Side-chain variants of an antibody Fv modelled against angiotensin-converting enzyme 2

The target, a Mesangiospermae protein listed as angiotensin-converting enzyme 2 (residues unprefixed), is: MGDSSSASYIHLVQHLIEKCLIFHMTKQECMRALSEHANIEPVITSTVWNELEKENKRFFEAYAQSLESKADDQMSEEETRQMIQKMISDSSKDSGD

The starting Fv (heavy chain H: and light chain L:, each numbered sequentially) is: VH: QVQLQESGPGLVKPSQTLSLTCSFSGFPLDGGFYSLGWIRQPSGKGLEWLAHITLFNRIAYNPSLKSRLTISKDTSKNQVSLKITSVTAADTAVYFCAHIELLRNLRAYWGQGTLVTVSS VL: DIQMTQSTSSLSASVGDRVTITCRASDSVINTLNWYQQKPGKAVKLLIYYASNLQSGVPSRFSGSGSGTDYTLTISSLQQEDFATYFCQQYFSDLFTFGQGTKLEIK

Predicted structure:
Amino acid sequence: MGDSSSASYIHLVQHLIEKCLIFHMTKQECMRALSEHANIEPVITSTVWNELEKENKRFFEAYAQSLESKADDQMSEEETRQMIQKMISDSSKDSGD
Amino acid sequence: QVQLQESGPGLVKPSQTLSLTCSFSGFPLDGGFYSLGWIRQPSGKGLEWLAHITLFNRIAYNPSLKSRLTISKDTSKNQVSLKITSVTAADTAVYFCAHIELLRNLRAYWGQGTLVTVSS
Amino acid sequence: DIQMTQSTSSLSASVGDRVTITCRASDSVINTLNWYQQKPGKAVKLLIYYASNLQSGVPSRFSGSGSGTDYTLTISSLQQEDFATYFCQQYFSDLFTFGQGTKLEIK
């Protein structure tokens, strides 16, 4: 029960981080957005982000550089909320199957 | 000089398992944020996304086909594979593999496609 | 699921015409939308990414616009080589989906 639920929860957090990357969010922006709109403790987001970073160092180095050139491409708060709620809804349906 | 090449059986009998392999070169699997997966197109029809695997090894399947699909990646061989079980004539299509870079420049590379016919 | 609808399946136009192709999403996709060109016997080609960005190597007569649920691809002066089928595709949700396609026929 706990192990299956924990693995499913971590998978959701990883999925949400992937979407944050598509929208060019920093780690801190991602932590704040997931806390505000998905009730995910920032420490959980940070832990998953750090694990992804350890496994994908070249990608994250390039990503950090790309953020400097994309600083004016920000989603609105409502768009961020919609993204997160959609991912949670989709993840619930996948689990139900 | 990014290249993707599909390989498949051409003809498959109904109820069998269709196996497809995509070989790719010219891009590093660990350098970009991407979706790597499979799309099909029946003759004269639109494109249908089947499955993908992300840089972080997360797999997503088309829900209407999920019970029949298996995607896997072999980074040492630069290959991604798809299996579709219990095929029928409705699975006759051109099958494409694709690499879709999801960040910067959003490059997308598709193979030329391979026709698979399901027929008795 | 986010369904993508291209209401026009076939469109005829002459060389030099301005052509507009539309794509409507069943939910907002927040510009996570690509446009592709498909010609018989050729690999699918990315034209526009993130709704409005021109892919490298694509002629500047192609442009994309829109937001939310409504997106358009515009060809400002149609050329003979633009005869093809055009697809929109969203990548907002985990289930990527494509529009049905719009076949552009040149008179």

All structures and effects reported here come from computational prediction rather than measurement.

The first variant swaps L to D at position H:55 and D to Y at position L:27. H:L55 rests on N56 and F59, while L:D27 grazes K86. Given these swaps, the binder will likely bind far worse. No reliable pose emerges, so the cause is uncertain, although a carboxylate beside F59 is plausibly unfavorable. The starting design remains the template, the best so far.

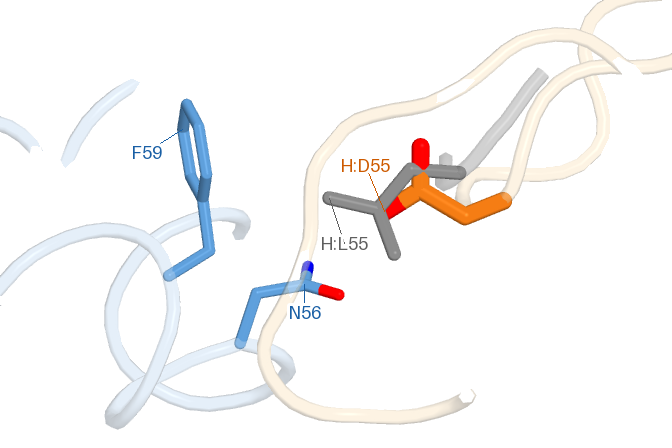
L (gray) to D (orange) at H:55, overlaid on the template's pose, with target residues N56 and F59 in blue. The close-ups each come from a single predicted structure, whose polar contacts are dashed; the text follows the consensus of the predictions, so the two can differ.

The next swap is L to S at position H:103, where leucine lies against Y63. The model expects binding to rise, and this variant becomes the template. Serine only brushes H24, while L:D94 gains a hydrogen bond to H15. A smaller side chain may let the surrounding interface settle better.

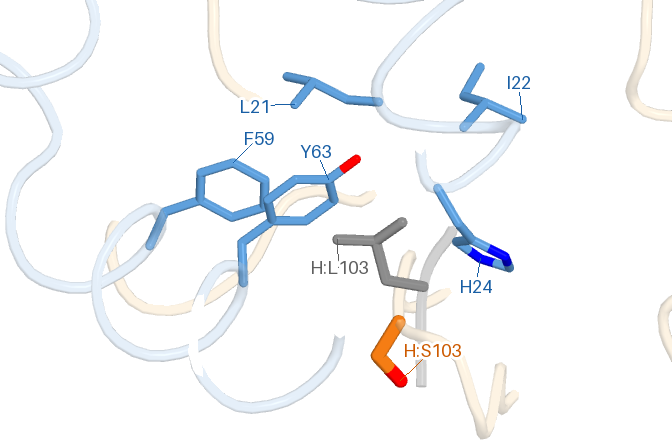
L to S at H:103, with I22, H24 and Y63.

F to M at position H:33 replaces a ring that has no consistent target contact in this template. Predicted binding is judged equivalent, and phenylalanine stays. Methionine reaches E18, L21 and I22, but that packing brings no evident benefit.

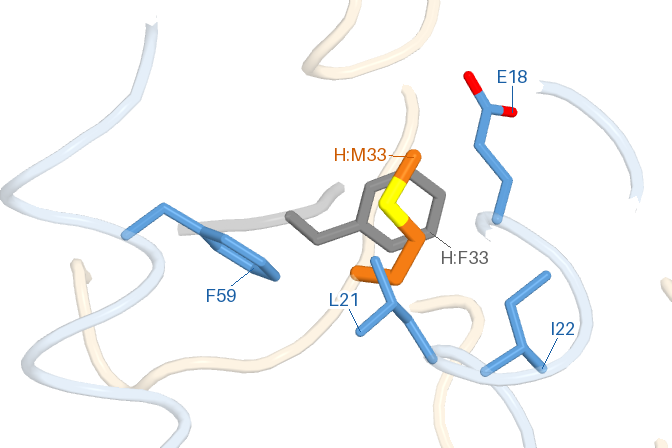
F to M at H:33, with E18, L21 and I22.

F to N at position H:33 is then paired with R to D at position H:104. The phenylalanine lacks a steady partner, whereas the arginine lies along H24 and K70, hydrogen-bonds to their backbones and forms a salt bridge with D73. Predicted affinity stays about level, leaving the template unchanged. Neither new residue holds a contact, but fresh packing of H:F56 on F59, H:L102 on Y63 and H:L106 on I22 may compensate.

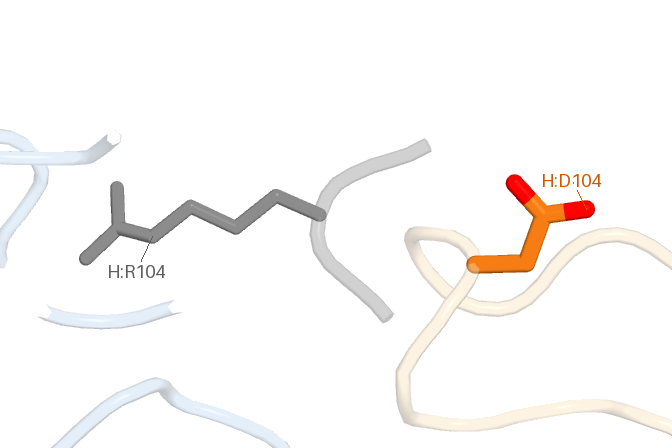
R to D at H:104, with the template overlaid on the new pose and no target residue near enough to draw.

The same two residues, with the same prior contacts, next change from F to L at position H:33 and R to K at position H:104. The modelled grip neither tightens nor loosens, so neither swap is kept. Leucine meets L21, I22 and F59, while lysine retains H24 and K70 without the D73 salt bridge, which again appears dispensable.

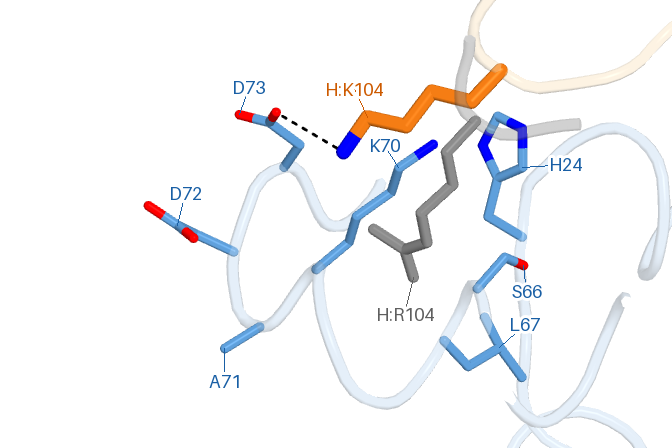
R to K at H:104, with H24, K70 and D73.

Another variant combines G to T at position H:32 with I to F at position L:30. The glycine skims F59, and the isoleucine contacts F23, M75 and E79. Following these swaps, the binder is predicted to bind more tightly, and both enter the template. Threonine still only skims F59, while phenylalanine sits against F23, Q82 and M83. Elsewhere, H:L55 gains packing with N56, H:R58 with E18 and L:D27 with K86. An aromatic ring may suit the nonpolar F23 and M83, though neither swap can be credited alone.

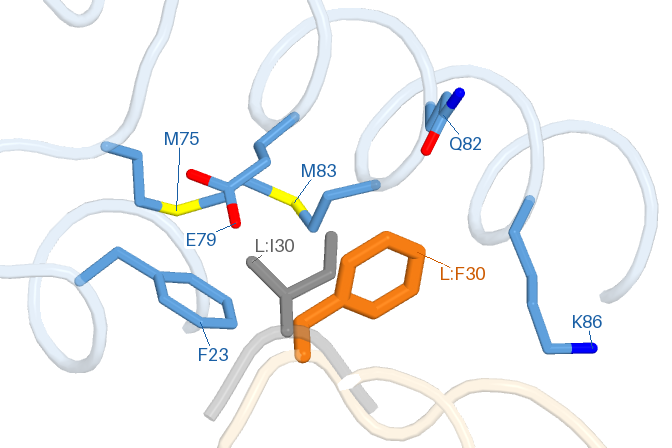
I to F at L:30, with F23, Q82 and M83.

F to L at position L:30 removes that ring from F23, Q82 and M83, while S to D at position L:93 replaces a serine scarcely touching K19. So altered, the binder will likely bind no differently, and the template stands. Leucine covers F23, E79 and M83, perhaps preserving enough hydrophobic contact. The aspartate approaches the similarly charged D90 without an apparent net penalty.

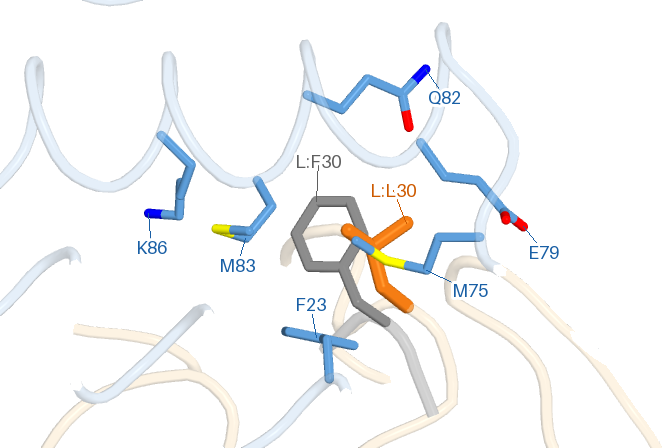
F to L at L:30, with F23, E79 and M83.

Next come F to L at position H:33, whose ring now contacts E18, I22 and F59, and F to S at position L:30, on the F23, Q82 and M83 patch. The model expects binding to hold, and the template is retained. Leucine keeps E18 and F59, and serine hydrogen-bonds to Q82. The pose shifts, bringing K70 into a salt bridge with H:D30 and a hydrogen bond with H:T32, which may offset lost light-chain packing on F23.

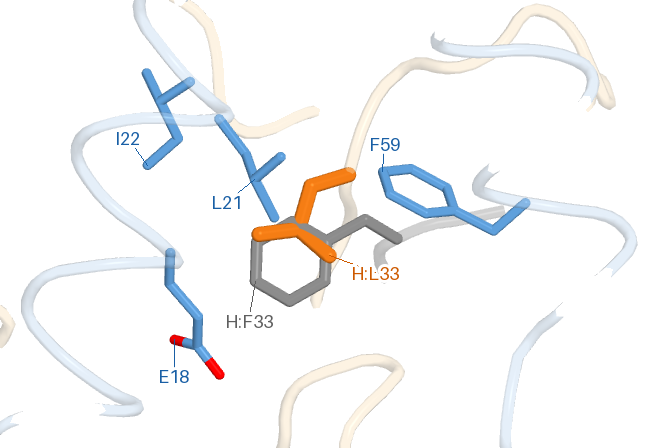
F to L at H:33, with E18, I22 and F59.

D to E at position L:27 lengthens a side chain that is salt-bridged to K86. Computed binding is comparable to the template's, so aspartate stays. Glutamate preserves the bridge while nearing the acidic D90, suggesting that either length serves.

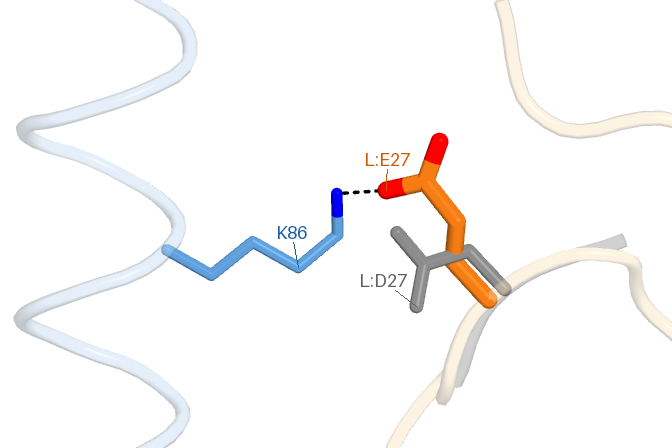
D to E at L:27, with K86.

A further variant swaps F to L at both position H:33, against E18, I22 and F59, and position L:30, against F23, Q82 and M83. Affinity is expected to stay put, and the template is unchanged. H:L33 contacts L21, I22 and F59, and L:L30 contacts F23, E79 and M83, while L:D27 loses its bridge to K86. Aliphatic packing seems an adequate substitute for both rings.

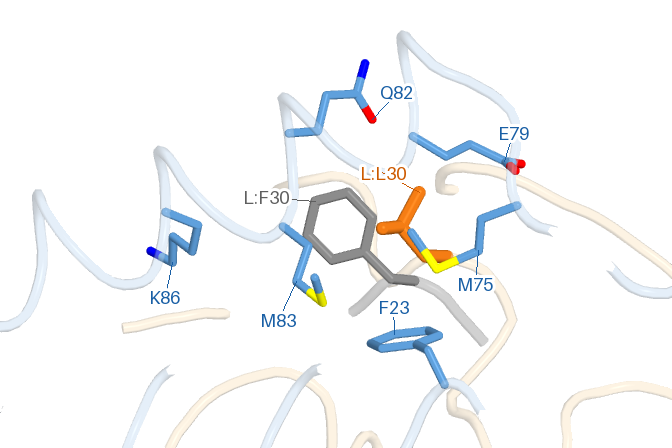
F to L at L:30, with F23, M83 and K86.

F to L at position H:33 is then joined by Y to L at position L:91. The phenylalanine touches E18, I22 and F59, and the tyrosine leans on I22. The predicted grip tightens, and both swaps are carried forward. H:L33 fits against E18, L21 and F59, L:L91 hardly reaches K19, and L:Y50 leaves F23. Because earlier variants containing H:L33 were neutral, the light-chain swap or the combination may be responsible, but the contacts do not explain the gain.

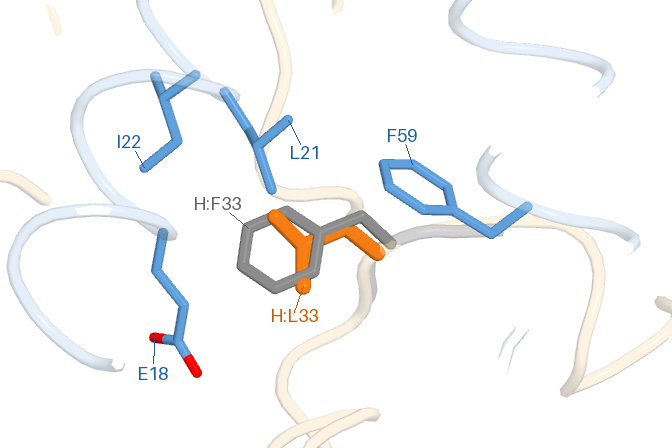
F to L at H:33, with E18, L21 and F59.

F to E at position H:56 accompanies L to W at position H:102. The phenylalanine nestles among E18, L21, L52, N56 and F60, and the leucine touches I22. Following these swaps, the binder is predicted to bind far less tightly, and both are discarded. In a shifted pose, glutamate retains only L52 and lies near E55, while tryptophan still meets I22. Lost hydrophobic packing and charge repulsion are plausible causes, although the added bulk may contribute.

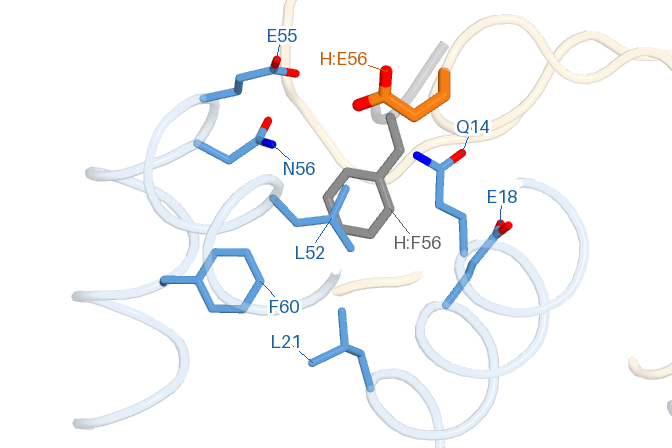
F to E at H:56, with L21, L52, E55 and F60.

Another pairing is L to N at position H:55, which contacts N56 and F59, with R to W at position H:104, which holds D73 by a salt bridge and a hydrogen bond to its backbone. With these swaps, modelled binding is far worse, and the template stands. Asparagine only grazes N56, tryptophan lies against H24, Y63, S66 and K70, and H:D30 loses its backbone hydrogen bond with F59. Disengagement from F59 may explain the decline, though tryptophan's part is unresolved.

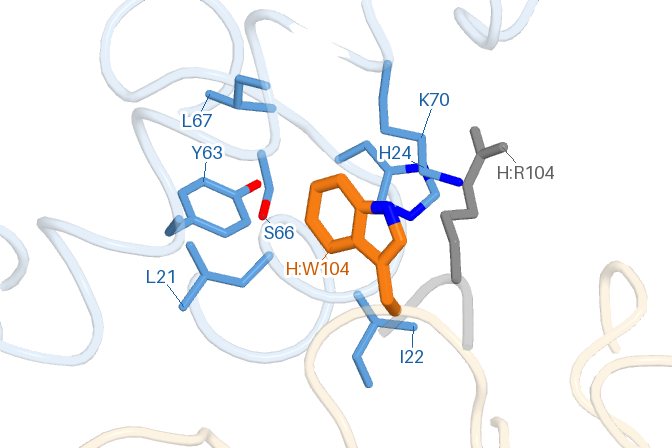
R to W at H:104, with H24, Y63, S66 and K70.

F to W at position L:30 enlarges a ring now touching F23, M75, E79, Q82 and M83. The model expects binding to hold steady, so phenylalanine remains. Tryptophan keeps these partners except E79, suggesting room for extra bulk but no reward for it.

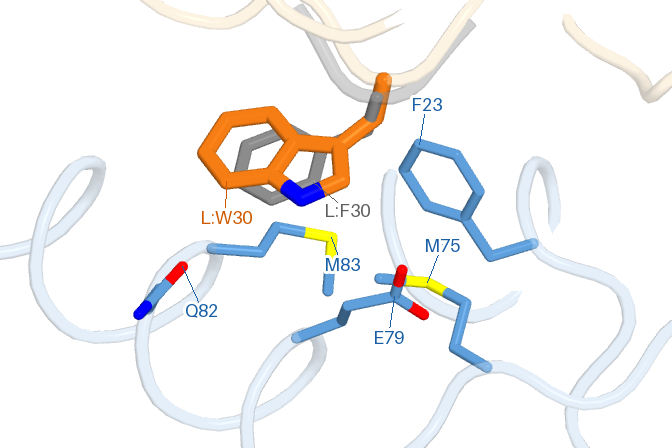
F to W at L:30, with F23, M75, Q82 and M83.

S to L at position H:103 restores the starting residue where serine now brushes I22. Predicted binding is judged far worse, and serine is kept. Leucine regains Y63 and H:R104 meets H24, but H:L33 loses E18. As with the forward swap, bulk here appears to disturb the wider fit.

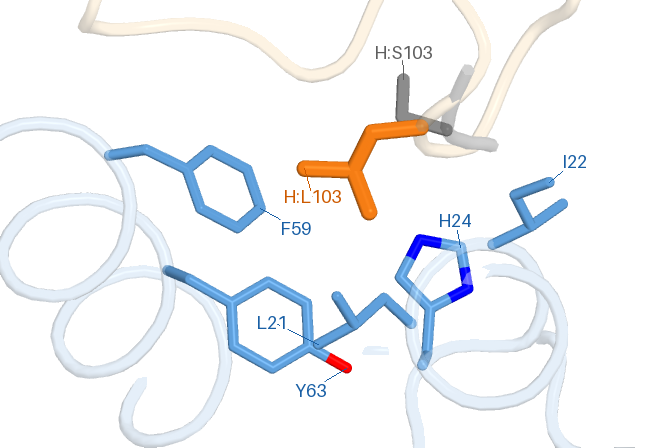
S to L at H:103, with I22, H24 and Y63.

The best design carries H:T32, H:L33, H:S103, L:F30 and L:L91, has a confidently modelled interface, and is predicted to bind far better than the start: VH: QVQLQESGPGLVKPSQTLSLTCSFSGFPLDGTLYSLGWIRQPSGKGLEWLAHITLFNRIAYNPSLKSRLTISKDTSKNQVSLKITSVTAADTAVYFCAHIELSRNLRAYWGQGTLVTVSS VL: DIQMTQSTSSLSASVGDRVTITCRASDSVFNTLNWYQQKPGKAVKLLIYYASNLQSGVPSRFSGSGSGTDYTLTISSLQQEDFATYFCQQLFSDLFTFGQGTKLEIK

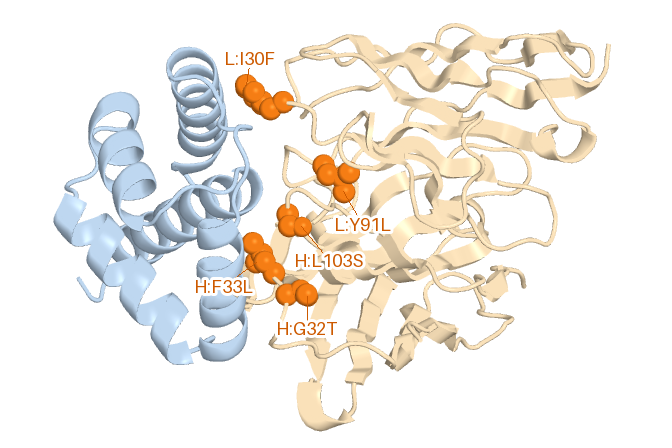
The final complex, with the target pale blue, the binder pale orange and side chains differing from the start as orange spheres.

Against this target, the predictions favor hydrophobic residues at H:55 and H:56, facing L21, L52, F59 and F60. Around them, H:T54 and H:R58 make polar contacts with E18, and H:D30 pairs with the target's R58. On the light chain, L:F30 and L:F92 cover F23 and M83, and an acid at L:27 meets K86. Positions H:33 and L:30 tolerate varied side chains, while H:T32 with L:F30, and H:L33 with L:L91, are favored as pairs. The clearest single preference is for a small serine at H:103. The predictions argue against leucine there and, on the evidence of paired swaps only, against polar or acidic replacements at H:55 and an acid at H:56.